The binder covers a mixed surface, where leucines and a tyrosine lie among acidic side chains, a lysine and exposed backbone. That surface belongs to a 3-hydroxyacyl-CoA dehydrogenase from Betaproteobacteria, possibly a single domain of it, and the binder is a 118-residue nanobody.

Target sequence: MSNFIVRKVAVLGAGVMGAQIAAHCVNAKVPVVLFDLPAKEGPKNGIVLKAIEGLKKLSPAPLGNKDDAACIEVANYDDHLELLKGCDLIIEA

Starting nanobody: EVKLVESGGGLVQPGGSLRLSCAASGFTGIFYVMGWYRQTPGKQRDLVADIYSSGRINYGDSVKGRFTISRDNTKNTVYLQMNSLKPEDTAVYYCAALRVEGPPRLYWGQGTQVTVSS

Predicted starting complex, target first:
């Protein structure tokens, strides 16, 4: 018998749902990368970073530990599509 | 429904050329990025080349200078011109396209076999 093992997840779309899906992956100790468009101004991953900061303000808290927000890998479609190579599951949010 | 259909694969001798095409149907917009990935048995898919709606292009290191990607947005089609083919280029080549308007969606073709052998 083989066990199903998800080693890394990619989440496309850093809206409210996408960010929470990424948080759940972190809670389950599953590596996750969260993607959105590059920001037009400021850090290119700014859209994803803002979504992650928003997780810290939600009630009930999506992250079991707020410090675990740093475990969500941040990415954008311009710079980081190569990260999909290592992902066993792609979730479109 | 969006579908990606690859064509142009086949058997070719080392040093030869092939041109791959991938046409999208069921979508009237412009994909944010279209591209080609390749996979050999037992390995992950590797980026060969991609081309953004902006015109930006990336190539994998092993194909730079030999392969050329282009796209025709009026036909929602991406092309890969493969020159100076080597046995190491033997793989299944997959077309991929990303739409980002509305919910983001990553589409894959069924793949086309390219074999470089004497």
């Amino acid at each position: 018998m083989s066990n199903f093992i998800v080693r890394k997840v990619a989440v496309l779309g850093a809206g409210v749902m996408g960010a929470q899906i990424a948080a759940h992956c972190v809670n389950a100790k599953v590596p996750v990368v969260l993607f959105d468009l590059p920001a037009k101004e400021g850090p290119k991953n700014g859209i994803v970073l803002k979504a992650i900061e928003g997780l810290k303000k939600l009630s009930p808290a999506p992250l079991g530990n707020k410090d675990d927000a740093a475990c969500i890998e941040v990415a954008n479609y311009d710079d980081h599509l190569e990260l999909l190579k290592g992902c066993d599951l792609i979730i479109e949010a | 429904e969006v579908k990606l259909v690859e064509s142009g694969g086949g058997l070719v001798q080392p040093g030869g050329s092939l041109r791959l095409s991938c046409a999208a149907s069921g979508f009237t917009g412009i994909f944010y990025v279209m591209g080609w990935y390749r996979q050999t048995p037992g390995k992950q898919r590797d980026l060969v080349a991609d081309i953004y709606s902006s015109g930006r292009i990336n190539y994998g290191d092993s194909v730079k200078g030999r392969f050329t990607i282009s796209r025709d947005n009026t036909k929602n089609t991406v092309y890969l011109q493969m020159n100076s083919l080597k046995p190491e280029d033997t793989a299944v080549y997959y077309c991929a396209a990303l739409r980002v308007e509305g919910p983001p969606r990553l589409y894959w073709g069924q793949g086309t076999q390219v074999t470089v052998s004497s």

All structures and outcomes here come from computation, and none from measurement. Numbering runs sequentially along each chain rather than by an antibody scheme, and residues belong to the binder unless marked as the target's. The starting nanobody is the first lead, and each mutant is built from and compared with the current lead.

For the R56P and L98I mutant, in which direction does predicted binding move, if at all? Steeply downward. In the lead, R56 in CDR2 hydrogen-bonds to the backbone of target D78, and L98 in CDR3 rests against target Y77. The mutant has no reliable placement on the target. Proline cannot donate that bond, and isoleucine branches closer to the backbone, so either could be responsible.

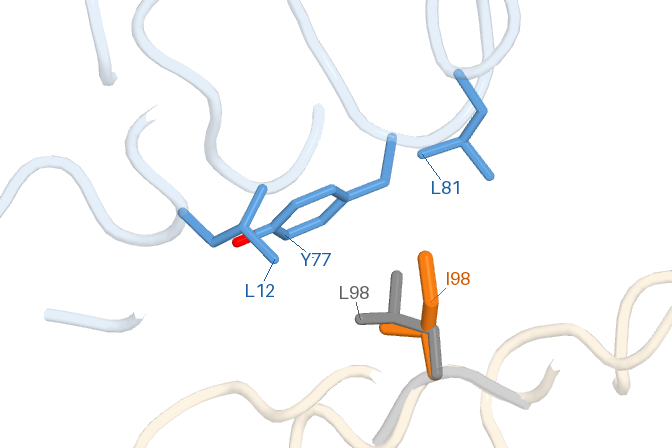
L98I laid onto the lead's pose near target L12, Y77 and L81, with the old side chain gray, the new one orange and target residues blue. Throughout, dashed lines are the polar contacts of just the one model drawn; the discussion ignores those that don't recur across predictions.

Would Y52I with L98V tighten or loosen the modelled grip? Loosen it greatly. Y52 in CDR2 lies against target D78 and hydrogen-bonds to the backbone of target Y77, the residue that L98 also touches. No convincing complex emerges, perhaps because the shorter, branched replacements cannot reach this loop.

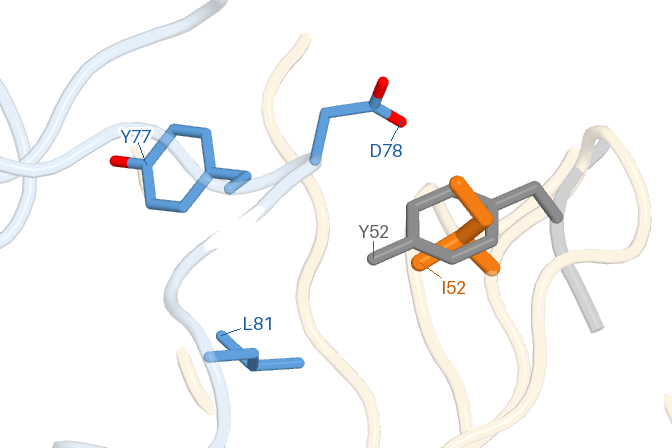
Y52I beside target Y77, D78 and L81.

Is I30T with R56K tolerated without loss of predicted affinity? Yes, it even improves, and this mutant becomes the current lead. Position 30 in CDR1 makes no lasting contact before or after, while K56 keeps the positive charge and the bond to the backbone of target D78. These contacts do not explain the gain.

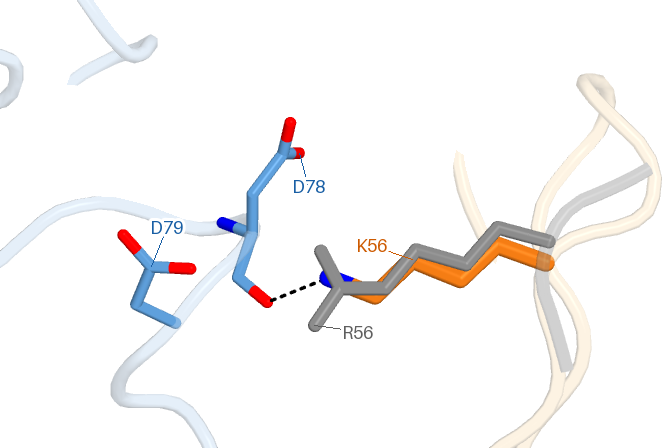
R56K beside target D78 and D79.

Which way, if any, does P104F shift computed binding? Far downward. P104 in CDR3 sits against target L12, and with phenylalanine the nanobody cannot be placed with confidence. The compact proline probably both fits this spot and holds the loop in shape.

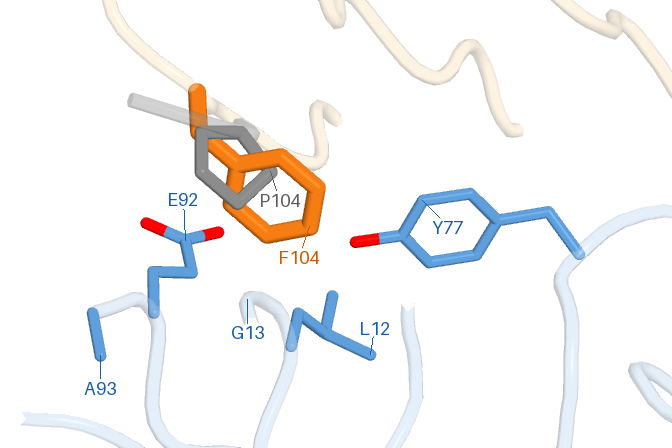
P104F laid onto the lead's pose among target L12, G13, Y77, E92 and A93.

Would R105K tighten or loosen the predicted grip? Neither, likely, so the lead stands. R105 in CDR3 forms a salt bridge with target E92 in the starting design but only grazes it in the current lead. Lysine settles against that glutamate and restores the bridge, which suggests that this charge pair adds little.

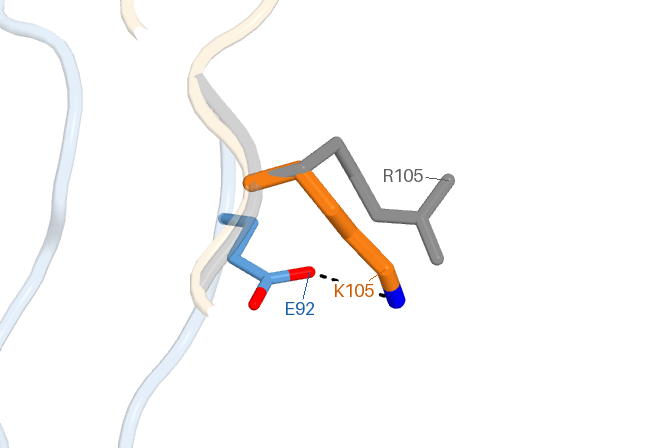
R105K beside target E92.

Is R105Y with L106D tolerated without loss of expected affinity? No, much of it is lost. In the lead, R105 brushes target E92, and the backbone of L106 hydrogen-bonds to the same residue. The mutant yields no dependable complex. An aspartate near that glutamate may be repelled, though the bulky tyrosine could also be at fault.

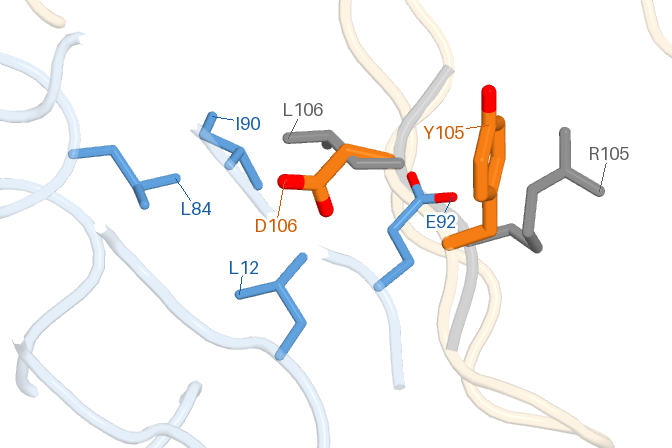
R105Y and L106D laid onto the lead's pose near target L12, L84, I90 and E92.

For R105N alone, what is the direction of any change in predicted binding? Downward, and by a long way. The arginine hardly meets target E92, yet with asparagine the binding arrangement becomes uncertain. Losing a positive charge near an acid may matter, but so faint a contact does not explain so large a drop.

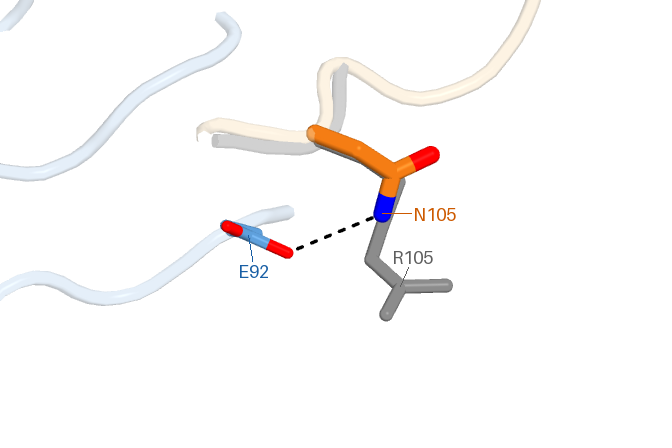
R105N beside target E92.

Would P104M with L106M tighten or loosen the modelled hold? Loosen it severely. The lead has P104 on target L12 and the L106 backbone bonded to target E92, whereas the mutant finds no settled position. Flexible methionines may leave CDR3 less well shaped, although their effects cannot be separated.

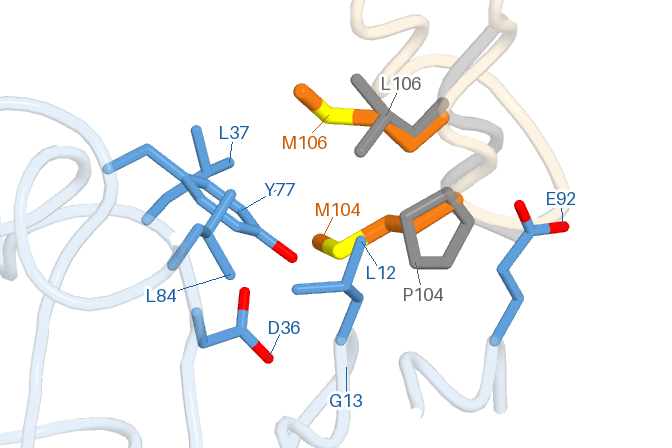
P104M and L106M among target L12, G13, D36, L37, Y77, L84 and E92.

Can Y52F and R105N be made together without loss of predicted affinity? Yes, it rises, and both enter the current lead. F52 gives up the tyrosine's bonds to the backbone of target Y77 and D78 but still lies against both, and N105 hydrogen-bonds to target E92. Elsewhere, L106 now meets target I90, and K56 gains a salt bridge with target D79 while nearing the like charge of target K44.

Since R105N alone does badly on the same lead, Y52F makes the difference between these two mutants. Removing the hydroxyl may let the nanobody settle into a position that suits the asparagine.

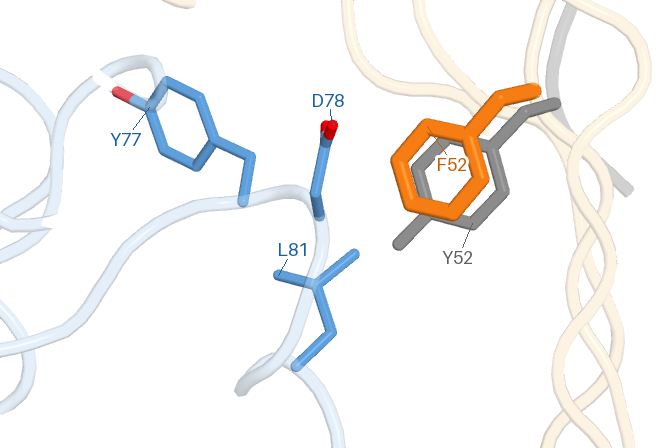
Y52F beside target Y77, D78 and L81.

With D50Y and P103Y, which way does computed binding go, if it moves? Downward. D50 in CDR2 and P103 in CDR3 only skim target L81 and A93, respectively, and the tyrosines make fuller contact there. Framework Y37 also gains a bond to the backbone of target L81. However, framework D46 loses its salt bridge with target K85, and K56, though now clear of target K44, loses its bond to the backbone of target D78. The added bulk seems to cost more in polar contacts than it returns.

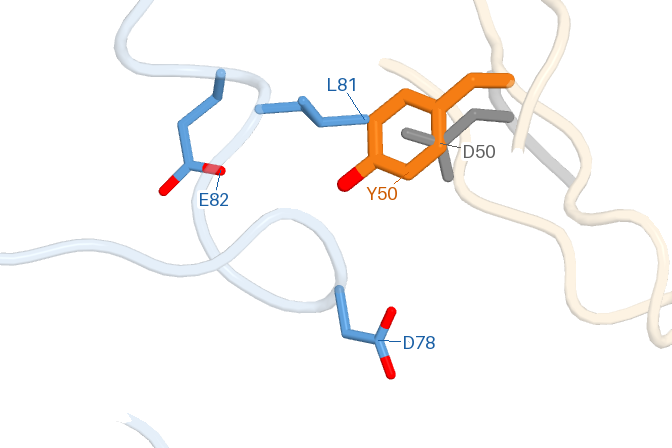
D50Y beside target D78, L81 and E82.

Would K56N with N58Y tighten or loosen the predicted grip? Loosen it sharply. K56 engages the backbone of target D78 and the charge of target D79, while its CDR2 neighbor N58 scarcely reaches target D78. The mutant has no trustworthy placement. A short, neutral asparagine cannot keep the salt bridge, and the tyrosine may crowd the loop.

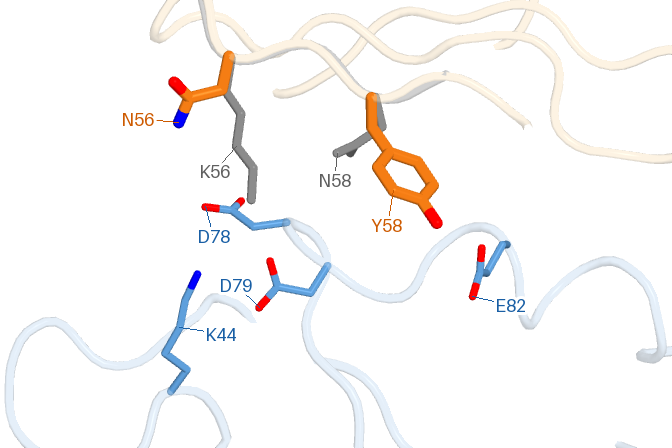
K56N and N58Y laid onto the lead's pose near target K44, D78, D79 and E82.

Is Y32H tolerated without loss of modelled affinity? No, the loss is large. Y32 in CDR1 nestles against target L37 and Y77 and hydrogen-bonds to target D78. Histidine gives no well-defined complex, probably because its smaller, more polar ring cannot both cover the hydrophobic pair and reach the aspartate.

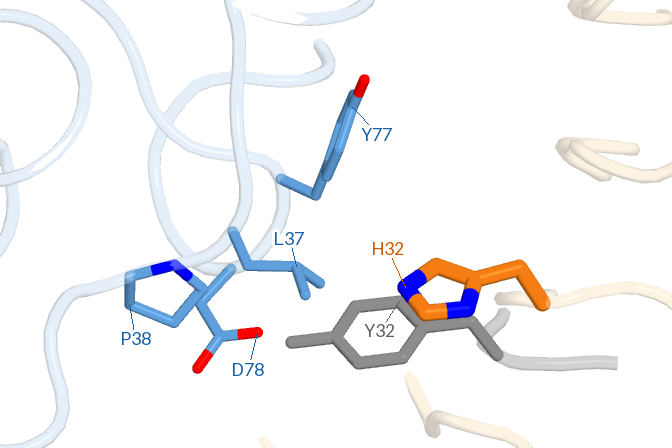
Y32H among target L37, P38, Y77 and D78.

For F52N with L98F, in which direction is binding expected to change, if at all? Strongly downward. Both original residues lean on target Y77, and F52 also covers target D78. No reliable arrangement remains to inspect, but asparagine may offer too little surface, or phenylalanine at 98 too much.

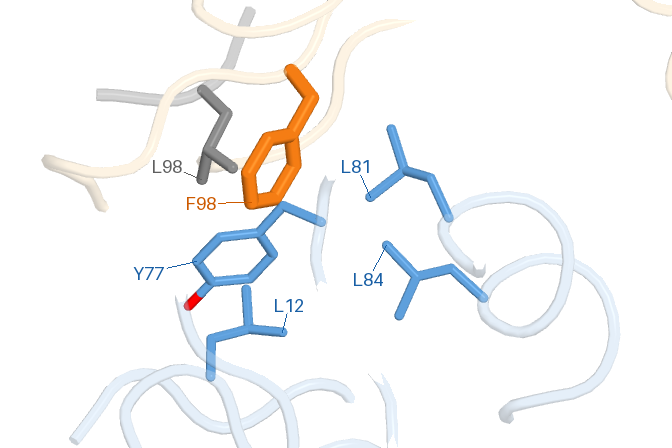
L98F among target L12, Y77, L81 and L84.

Would P104W tighten or loosen the computed grip? Loosen it greatly. P104 now fits against both target L12 and G13, and the tryptophan mutant cannot be confidently docked. As with phenylalanine, a large ring appears to be a poor substitute for a small, rigid one.

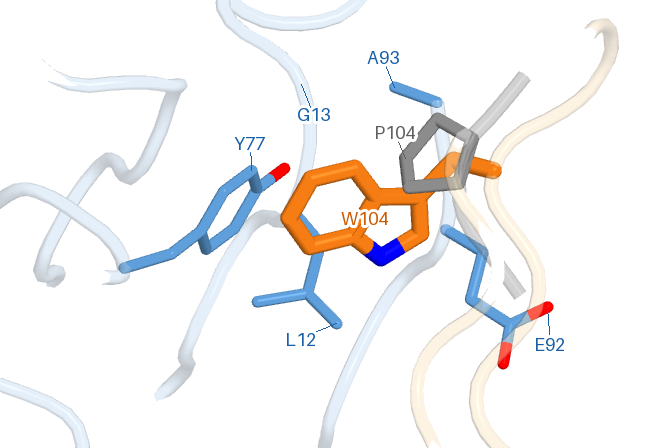
P104W laid onto the lead's pose among target L12, G13, Y77, E92 and A93.

Is F52R with P103G tolerated without loss of predicted affinity? Yes, it improves, making this the current lead. Where F52 offers only packing, R52 stays against target D78, forms a salt bridge with it and hydrogen-bonds to the backbone of target Y77 and D78. G103 drops a marginal contact with target A93, which P104 now meets, and Y37 bonds to the backbone of target L81. Arginine's charge and hydrogen-bond donors plausibly suit this acidic loop, but glycine's flexibility may contribute too.

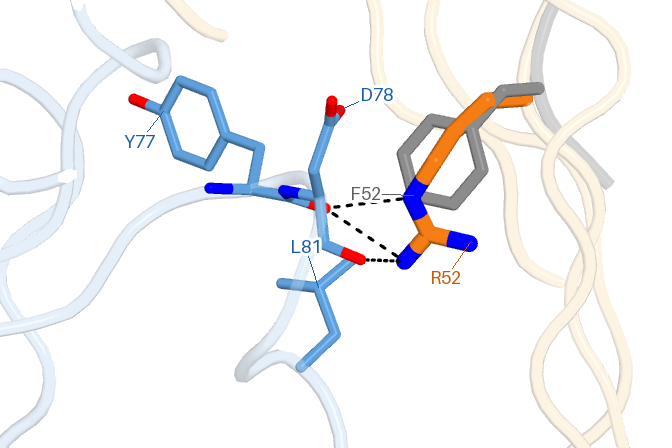
F52R beside target Y77, D78 and L81.

Which way, if any, do L98W and P104R move modelled binding? Far downward. In the lead, L98 touches target Y77, and P104 touches target L12 and A93. The mutant has no credible bound position. Both replacements are much larger, and one brings charge to a nonpolar patch, so either may spoil the fit.

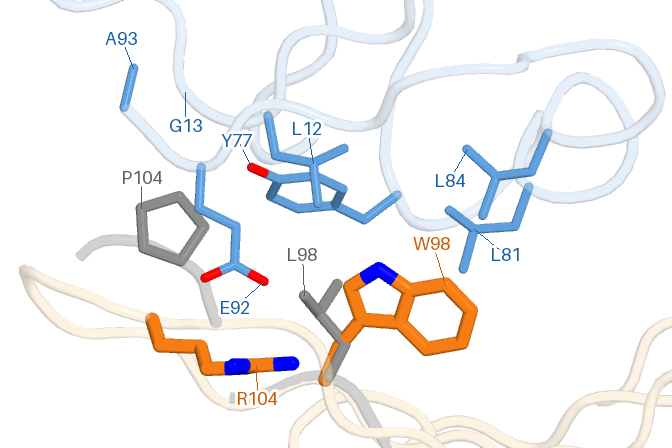
L98W and P104R laid onto the lead's pose among target L12, G13, Y77, L81, L84, E92 and A93.

Would R99N tighten or loosen the predicted grip? Tighten it, and the substitution is kept. Neither side chain at this CDR3 position holds a steady contact with the target, so the contacts leave the gain unexplained. An indirect effect on the neighboring L98 and V100 is possible.

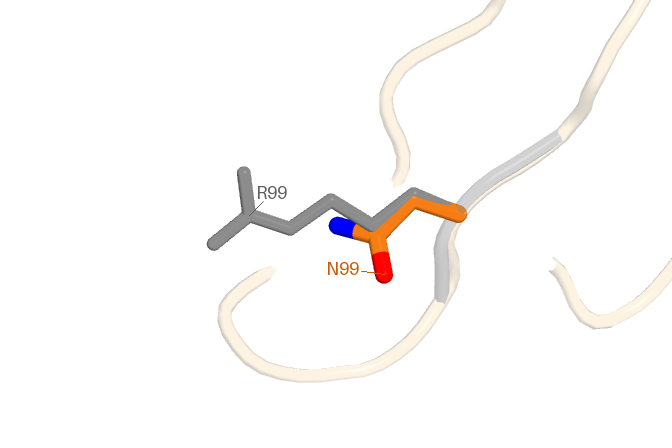
R99N, with no target residue close enough to draw.

That mutant is the best overall, carrying I30T, Y52R, R56K, R99N, P103G and R105N relative to the start. It is predicted to bind far better than the starting nanobody, and its interface is modelled with confidence.

Final nanobody: EVKLVESGGGLVQPGGSLRLSCAASGFTGTFYVMGWYRQTPGKQRDLVADIRSSGKINYGDSVKGRFTISRDNTKNTVYLQMNSLKPEDTAVYYCAALNVEGGPNLYWGQGTQVTVSS

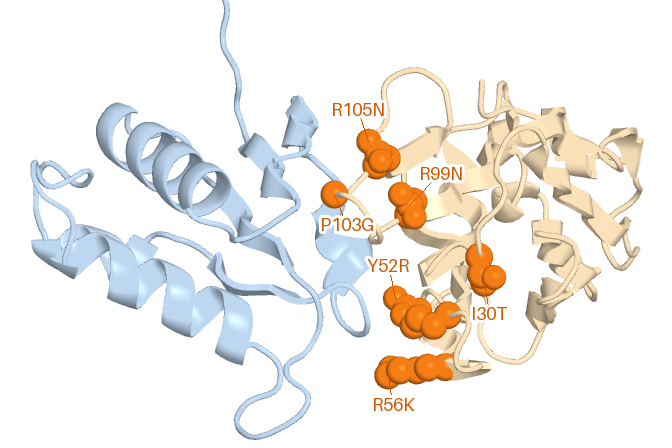
The whole final complex, with the target pale blue, the binder pale orange and side chains that differ from the start as orange spheres.

The predictions favor a binder that surrounds target Y77 and D78. Tyrosine at 32 supplies both a ring and a hydrogen bond, while L98 and V100 add medium-sized hydrophobic contacts. Long, positive side chains at 52 and 56 pair with target D78 and D79, although an aromatic ring also serves at 52. Along the target's strands, the preferred arrangement is proline at 104 against target L12 and G13, with L106 covering target L12 and I90 and bonding through its backbone to target E92. Position 105 depends on context: arginine and lysine are comparable alongside Y52, whereas asparagine does well only after that tyrosine is replaced. The framework contributes too, with Y37 at target L81 and D46 at target K85.

The predictions disfavor large aromatics at 104, histidine at 32 and paired tyrosines at 50 and 103. Every mutant that replaces L98 or L106, or removes the positive charge at 56, also fares badly, though each carries a second substitution that may share the blame.